Interviewer: The target is a calcium-binding protein from Nostocales: MGWYYYLDDRLHFPFQAKWISRKRPEGRDVEVIEMSPEDDCLHDMFVEVRYQEGTVDDIFSARLSEINPIDVNEETAEAVADWHYWVAQGYEF

The starting nanobody is: QLQLVESGGGLVQAGGSMRLSCAASRNVEYWEMGWHRQAPGKQRELVAKIYLDSTDYADSVKGRFTISRDNTKNTVYLQMNSLKVEDTAVYYCAALRIRLKEWYWGQGTQVTVSS

The two are predicted to dock like this:
């Protein structure tokens, strides 16, 4: 799959991000640690994220469209932006 | 792509100590890092591994070897104490992307323990 390999090649893990959606407009601070397995990305792009708050320390899969990088390098920023643009156009992959 | 470069091997007398280093070409904080060794004529075996704060060791090295890492330097260490002649082997640094099940290996560094 072209998008999966493009993202896996370009994203510099780990990186800091906000995990934000309409249901979570304030967002949560997460660290994006890796791509999810390719088999989990057949219909959307997912990344593995670590959420740490108080005694909570969870790792789970999150949609890349809901990930907003914080203070990342140019290559990571561009790759995430490319995916967001693709999704915003309503294209399927 | 990930490159792993081992260093610190060489000749040491039995009872001595040696520290191996493995420098990774990128951040490996969320990878399982480990040391494996292969003696002449034998299969490669796990020596030690580290994932986040968890470590595990082969029975043959427990109490003598310590794996550690410095994520600011993308480097994993193997401190080897009380070395025995049977520890003689090529030591390989290994890195595993656990969720993707992708393995990467260094070229190896020779450790020779003389009596």
């Amino acid at each position: 799959m072209g998008w999966y390999y493009y993202l896996d090649d370009r994203l510099h893990f780990p990186f800091q991000a906000k995990w934000i959606s309409r249901k979570r407009p304030e967002g949560r601070d997460v660290e994006v640690i890796e791509m999810s397995p390719e088999d989990d990305c057949l219909h959307d792009m997912f990344v593995e994220v670590r959420y740490q708050e108080g005694t909570v320390d969870d790792i789970f899969s999150a949609r890349l469209s809901e990930i907003n990088p914080i203070d990342v390098n140019e290559e990571t920023a561009e790759a995430v932006a490319d995916w967001h643009y693709w999704v915003a156009q309503g294209y399927e992959f | 792509q990930l490159q792993l470069v081992e260093s610190g091997g060489g000749l040491v007398q039995a009872g001595g100590s040696m520290r191996l280093s493995c420098a990774a070409s990128r951040n490996v904080e969320y990878w399982e890092m480990g040391w494996h060794r292969q003696a002449p004529g034998k299969q490669r075996e796990l020596v030690a591994k580290i994932y986040l704060d968890s470590t595990d060791y082969a029975d043959s090295v427990k109490g003598r070897f310590t794996i550690s890492r410095d994520n600011t330097k993308n480097t994993v260490y193997l401190q080897m104490n009380s070395l025995k002649v049977e520890d003689t082997a090529v030591y390989y640094c290994a890195a595993l992307r656990i969720r993707l099940k992708e393995w990467y290996w260094g070229q190896g560094t020779q450790v020779t323990v003389s009596s």

Designer: Every structure and binding outcome here comes from computation, with nothing measured experimentally.

Interviewer: Numbering sequentially along each chain, the first step makes the binder substitutions D53→G in CDR2 and L100→K in CDR3. What happens?

Designer: The calculation disfavors the pair. It removes an acid from one loop and puts a positive charge in place of a hydrophobic side chain in the other. Neither version has a reliable placement on the target, so contacts cannot explain the result.

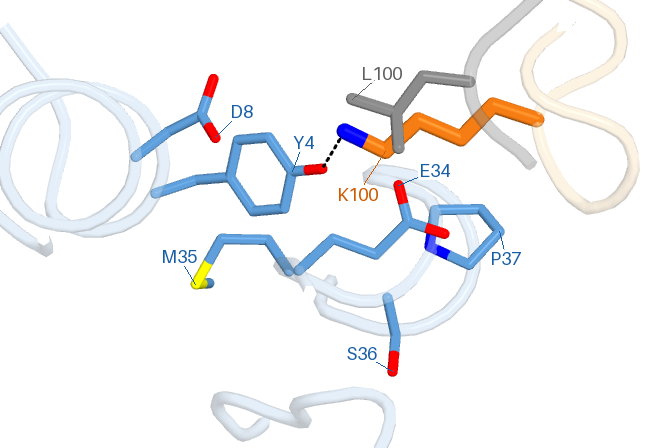
Binder L100→K is shown with target Y4, D8 and E34 through P37, with the old side chain gray, the new orange and the target's residues blue. The close-ups each come from a single predicted structure, whose polar contacts are dashed; the text follows the consensus of the predictions, so the two can differ.

Interviewer: What about T55→I in CDR2 with W103→T in CDR3?

Designer: That is disfavored too. Position 55 loses a hydroxyl and position 103 a large aromatic ring, and the binding position remains uncertain.

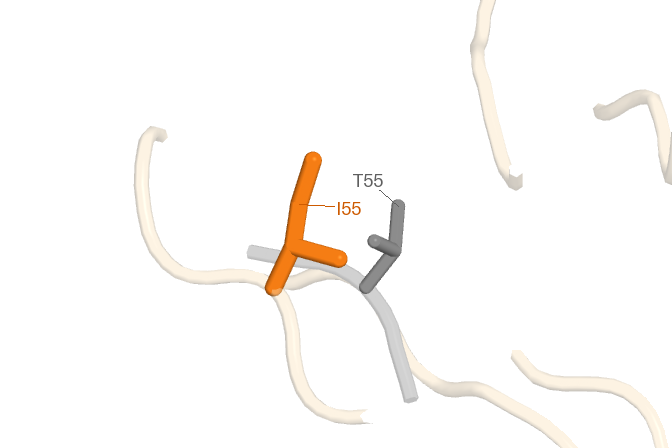
Binder T55→I is shown, with no target residue close enough to draw.

Interviewer: And Y30→N in CDR1 with R97→Y in CDR3?

Designer: The calculation favors the starting design. CDR1 gives up a ring while CDR3 trades a positive charge for one, but there are no dependable contacts to interpret.

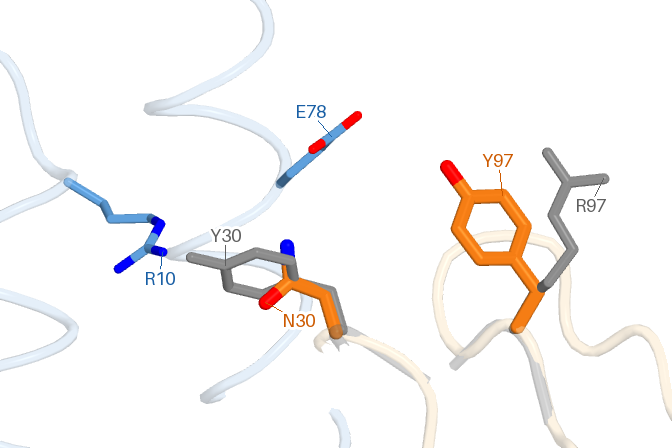
Binder Y30→N and R97→Y appear with target R10 and E78, the old binder overlaid on the new pose.

Interviewer: Next come W31→F in CDR1 and R99→F in CDR3.

Designer: Together they are disfavored. One aromatic side chain shrinks and another replaces an arginine, still without a convincing pose.

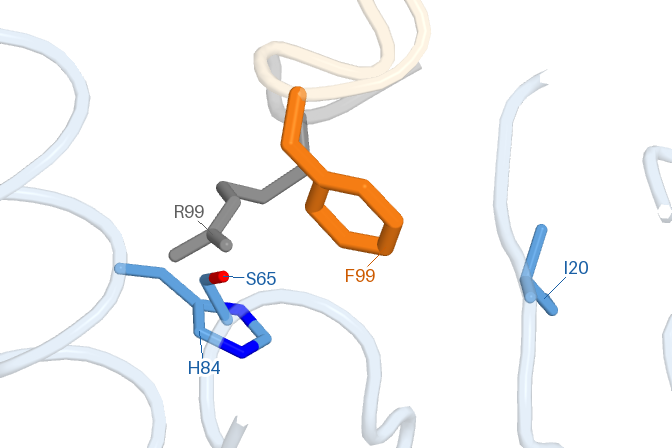
Binder R99→F appears with target I20, S65 and H84, the old binder overlaid on the new pose.

Interviewer: How does R97→N do alone?

Designer: It is disfavored. Arginine's charge or reach may matter here, although neither model reliably identifies a partner for it.

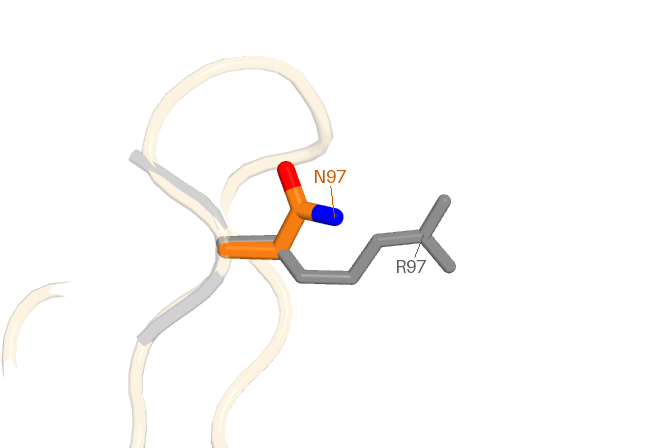
Binder R97→N appears with no target residue nearby, the old binder overlaid on the new pose.

Interviewer: What of Y51→E in CDR2 with L100→I?

Designer: The calculation disfavors this combination, so the starting sequence remains the working design. An acid replaces an aromatic residue and leucine becomes its isomer, with no trustworthy contacts to separate their effects.

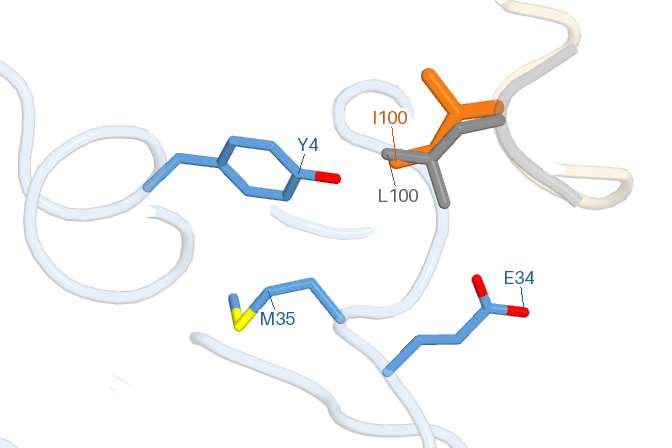
Binder L100→I is shown with target Y4, E34 and M35.

Interviewer: And L100→I by itself?

Designer: This is favored and becomes the working design. The nanobody now has a credible pose, with I100 against target E34. Isoleucine branches closer to the backbone than leucine, which may help shape the loop. The comparison also points to Y51→E as the liability in the previous step.

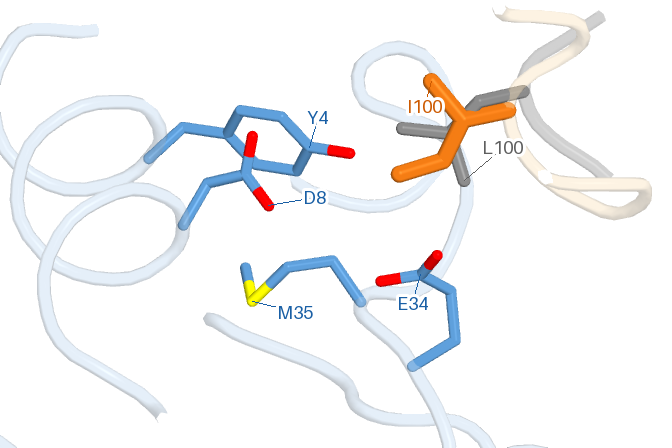
Binder L100→I is shown with target Y4, D8, E34 and M35.

Interviewer: From there, what do Y30→Q and R97→D do?

Designer: They are strongly disfavored. In the working design, Y30 lies against target P14, E31, I33 and R50, hydrogen-bonding to E31 and R50, while binder R97 forms salt bridges with target D8 and E34. The variant loses its defined pose. Glutamine lacks the ring and aspartate would face like charges, so either could be responsible.

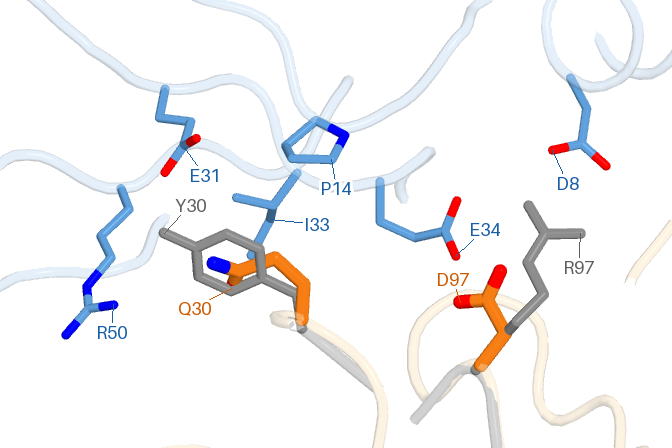
Binder Y30→Q and R97→D are overlaid on the earlier pose with target D8, P14, E31, I33, E34 and R50.

Interviewer: How about Y51→R?

Designer: The calculation disfavors it heavily. Y51 only grazes target I59, yet with arginine the placement becomes unreliable. So light a contact does not explain the loss. Since glutamate also fares badly here, the tyrosine may support the binder's own loop structure.

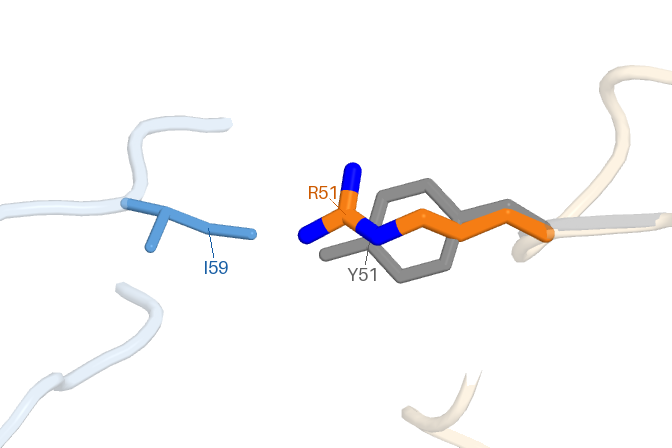
Binder Y51→R is overlaid on the earlier pose beside target I59.

Interviewer: The next step pairs R97→W with I100→P.

Designer: That pair is disfavored, and no clear pose survives. Tryptophan cannot reproduce the salt bridges to target D8 and E34, and proline may distort the backbone where isoleucine meets E34.

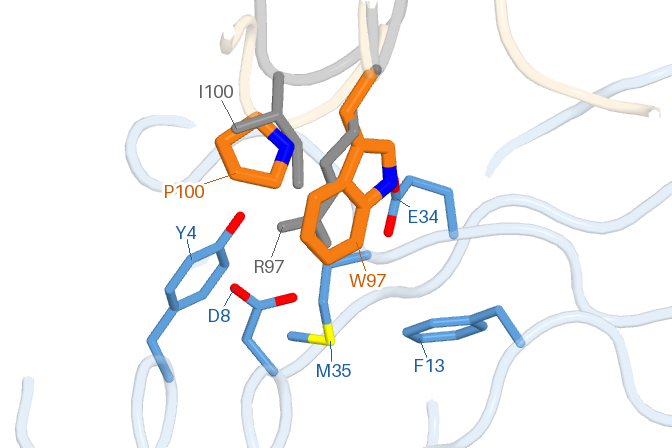
Binder R97→W and I100→P are overlaid on the earlier pose with target Y4, D8, F13, E34 and M35.

Interviewer: What about L52→V in CDR2 with I100→F?

Designer: They are disfavored by a wide margin. Beforehand, L52 just brushes target R50 and I59, and I100 rests on target E34. Afterward the placement is uncertain. Phenylalanine may be too bulky there, though the shorter valine could contribute.

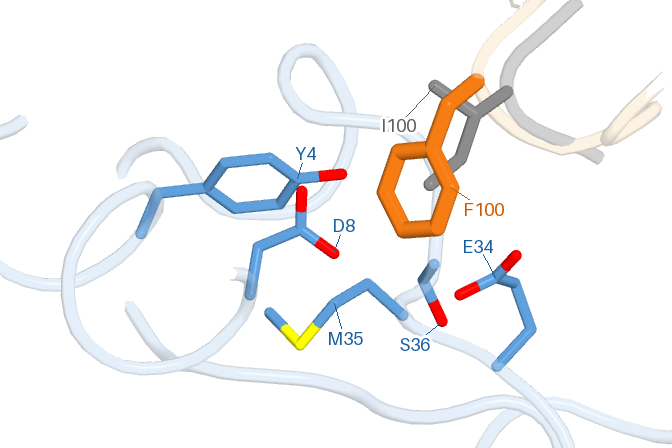
Binder I100→F is overlaid on the earlier pose with target Y4, D8, E34, M35 and S36.

Interviewer: And E102→K with W103→L, both in CDR3?

Designer: The calculation strongly favors them, and both enter the working design. Neither old residue has a lasting target contact. Now K102 lightly touches target D8, while L103 still has no steady partner. Elsewhere, binder R97 gains packing against target E34, and I100 against target M35. Swapping a negative charge for a positive one plausibly suits this acidic surface, but leucine might also help the loop settle, so neither earns sole credit.

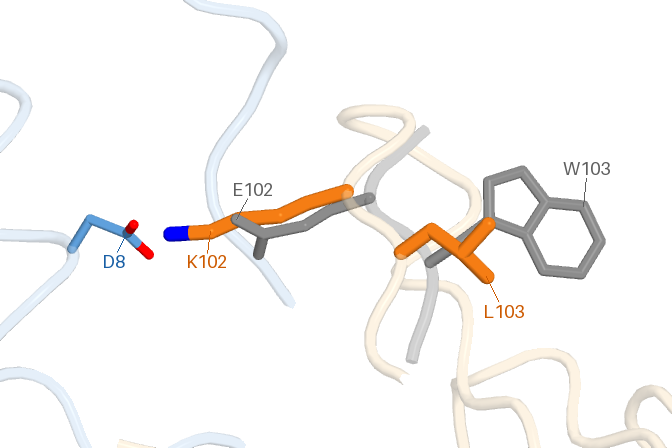
Binder E102→K and W103→L are shown with target D8.

Interviewer: What comes of W31→I with R99→F?

Designer: This pair is favored and carried forward. R99 lies against target E34 and E48, and F99 keeps those contacts while adding target I33 and I59, hydrophobic strand residues that should suit a ring. Position 31 makes no persistent contact either way. R99→F was also in an earlier, disfavored pair, so the choice at 31 or the intervening substitutions may matter.

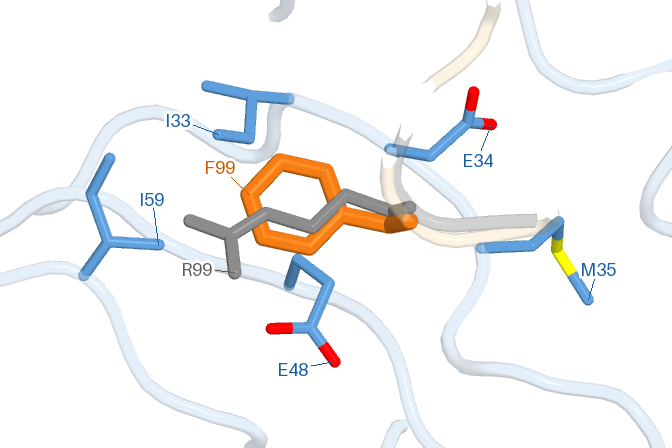
Binder R99→F is shown with target I33, E34, M35, E48 and I59.

Interviewer: How do Y30→T and R97→K fare?

Designer: They are sharply disfavored, leaving no dependable pose. Threonine keeps a hydroxyl but is probably too short to reproduce tyrosine's hydrogen bonds to target E31 and R50. Lysine keeps the charge but lacks the broad guanidinium group that bridges target D8 and E34. Their separate costs are unknown.

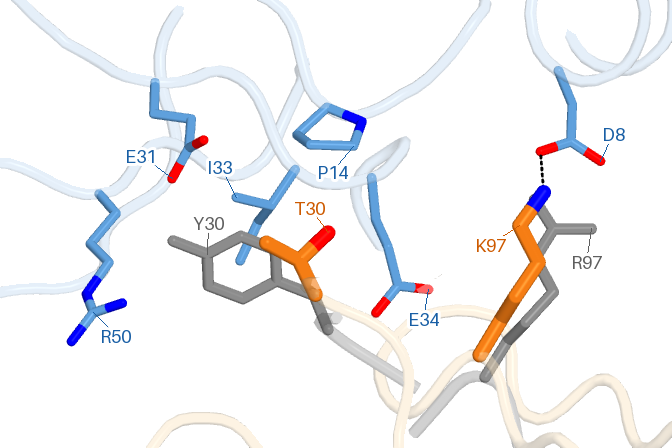
Binder Y30→T and R97→K are shown with target D8, P14, E31, I33, E34 and R50.

Interviewer: And N27→F with Y30→R, both in CDR1?

Designer: The calculation strongly disfavors these as well. N27 and Y30 both rest on target P14, and the variant cannot be placed reliably. Arginine sacrifices the tyrosine ring and might be repelled by target R50, while phenylalanine could crowd P14.

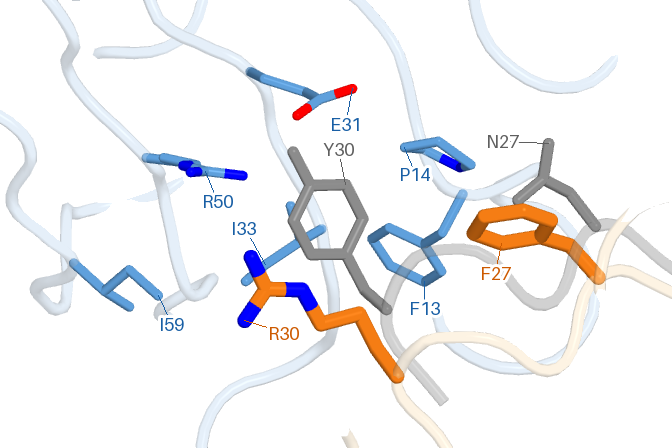
Binder N27→F and Y30→R are shown with target F13, P14, E31, I33, R50 and I59.

Interviewer: What happens with F99→R and I100→L, which restore the original residues?

Designer: The calculation is about indifferent, so the working design stays. R99 loses the ring's contacts with target I33 and E34, but still meets E48 and I59 and forms a salt bridge with E48. L100 extends from target E34 and M35 to S36 and P37. Binder R26 also gains a salt bridge with target D8 and a hydrogen bond to its backbone. These gains may offset the losses, and isoleucine at 100 appears dispensable in this setting.

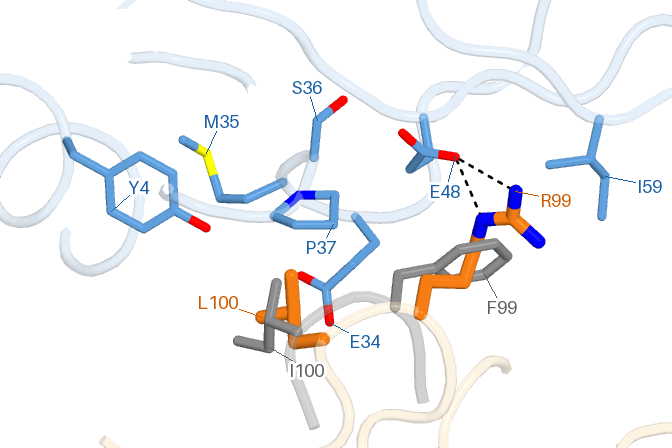
Binder F99→R and I100→L are shown with target Y4, E34 through P37, E48 and I59.

Interviewer: Which design is best overall?

Designer: The one carrying W31→I, R99→F, L100→I, E102→K and W103→L. It is strongly favored over the start, with moderate confidence in its predicted interface.

Its sequence is: QLQLVESGGGLVQAGGSMRLSCAASRNVEYIEMGWHRQAPGKQRELVAKIYLDSTDYADSVKGRFTISRDNTKNTVYLQMNSLKVEDTAVYYCAALRIFIKKLYWGQGTQVTVSS

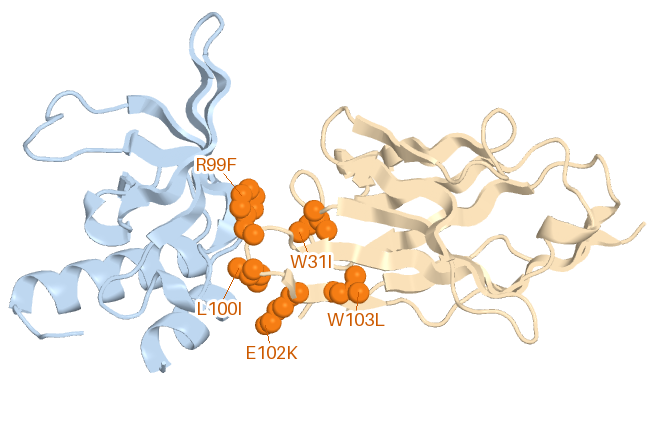
The whole final complex shows the target in pale blue and the binder in pale orange, with side chains that differ from the start as orange spheres.

Interviewer: So what does this target want from a binder?

Designer: In CDR1, the predictions favor tyrosine at 30, whose ring and hydroxyl can combine packing around target P14 and I33 with hydrogen bonds to E31 and R50. Beside it, binder N27 rests on target P14, and binder R26 hydrogen-bonds to the backbone of target F13. Binder E29 sits near target E31, a possible repulsion that remains untested.

In CDR3, they favor arginine at 97, bridging target D8 and E34, and a branched aliphatic residue at 100, against target E34 and M35. F99 with I100 does about as well as R99 with L100 once the other substitutions are present. K102 with L103 is strongly preferred despite little direct contact.

The predictions argue for keeping Y51, and against replacing Y30 or R97, although Y30 only ever changes alongside another residue. Lysine, proline and phenylalanine at 100 also look best avoided, with the same caution that each appears only in a pair.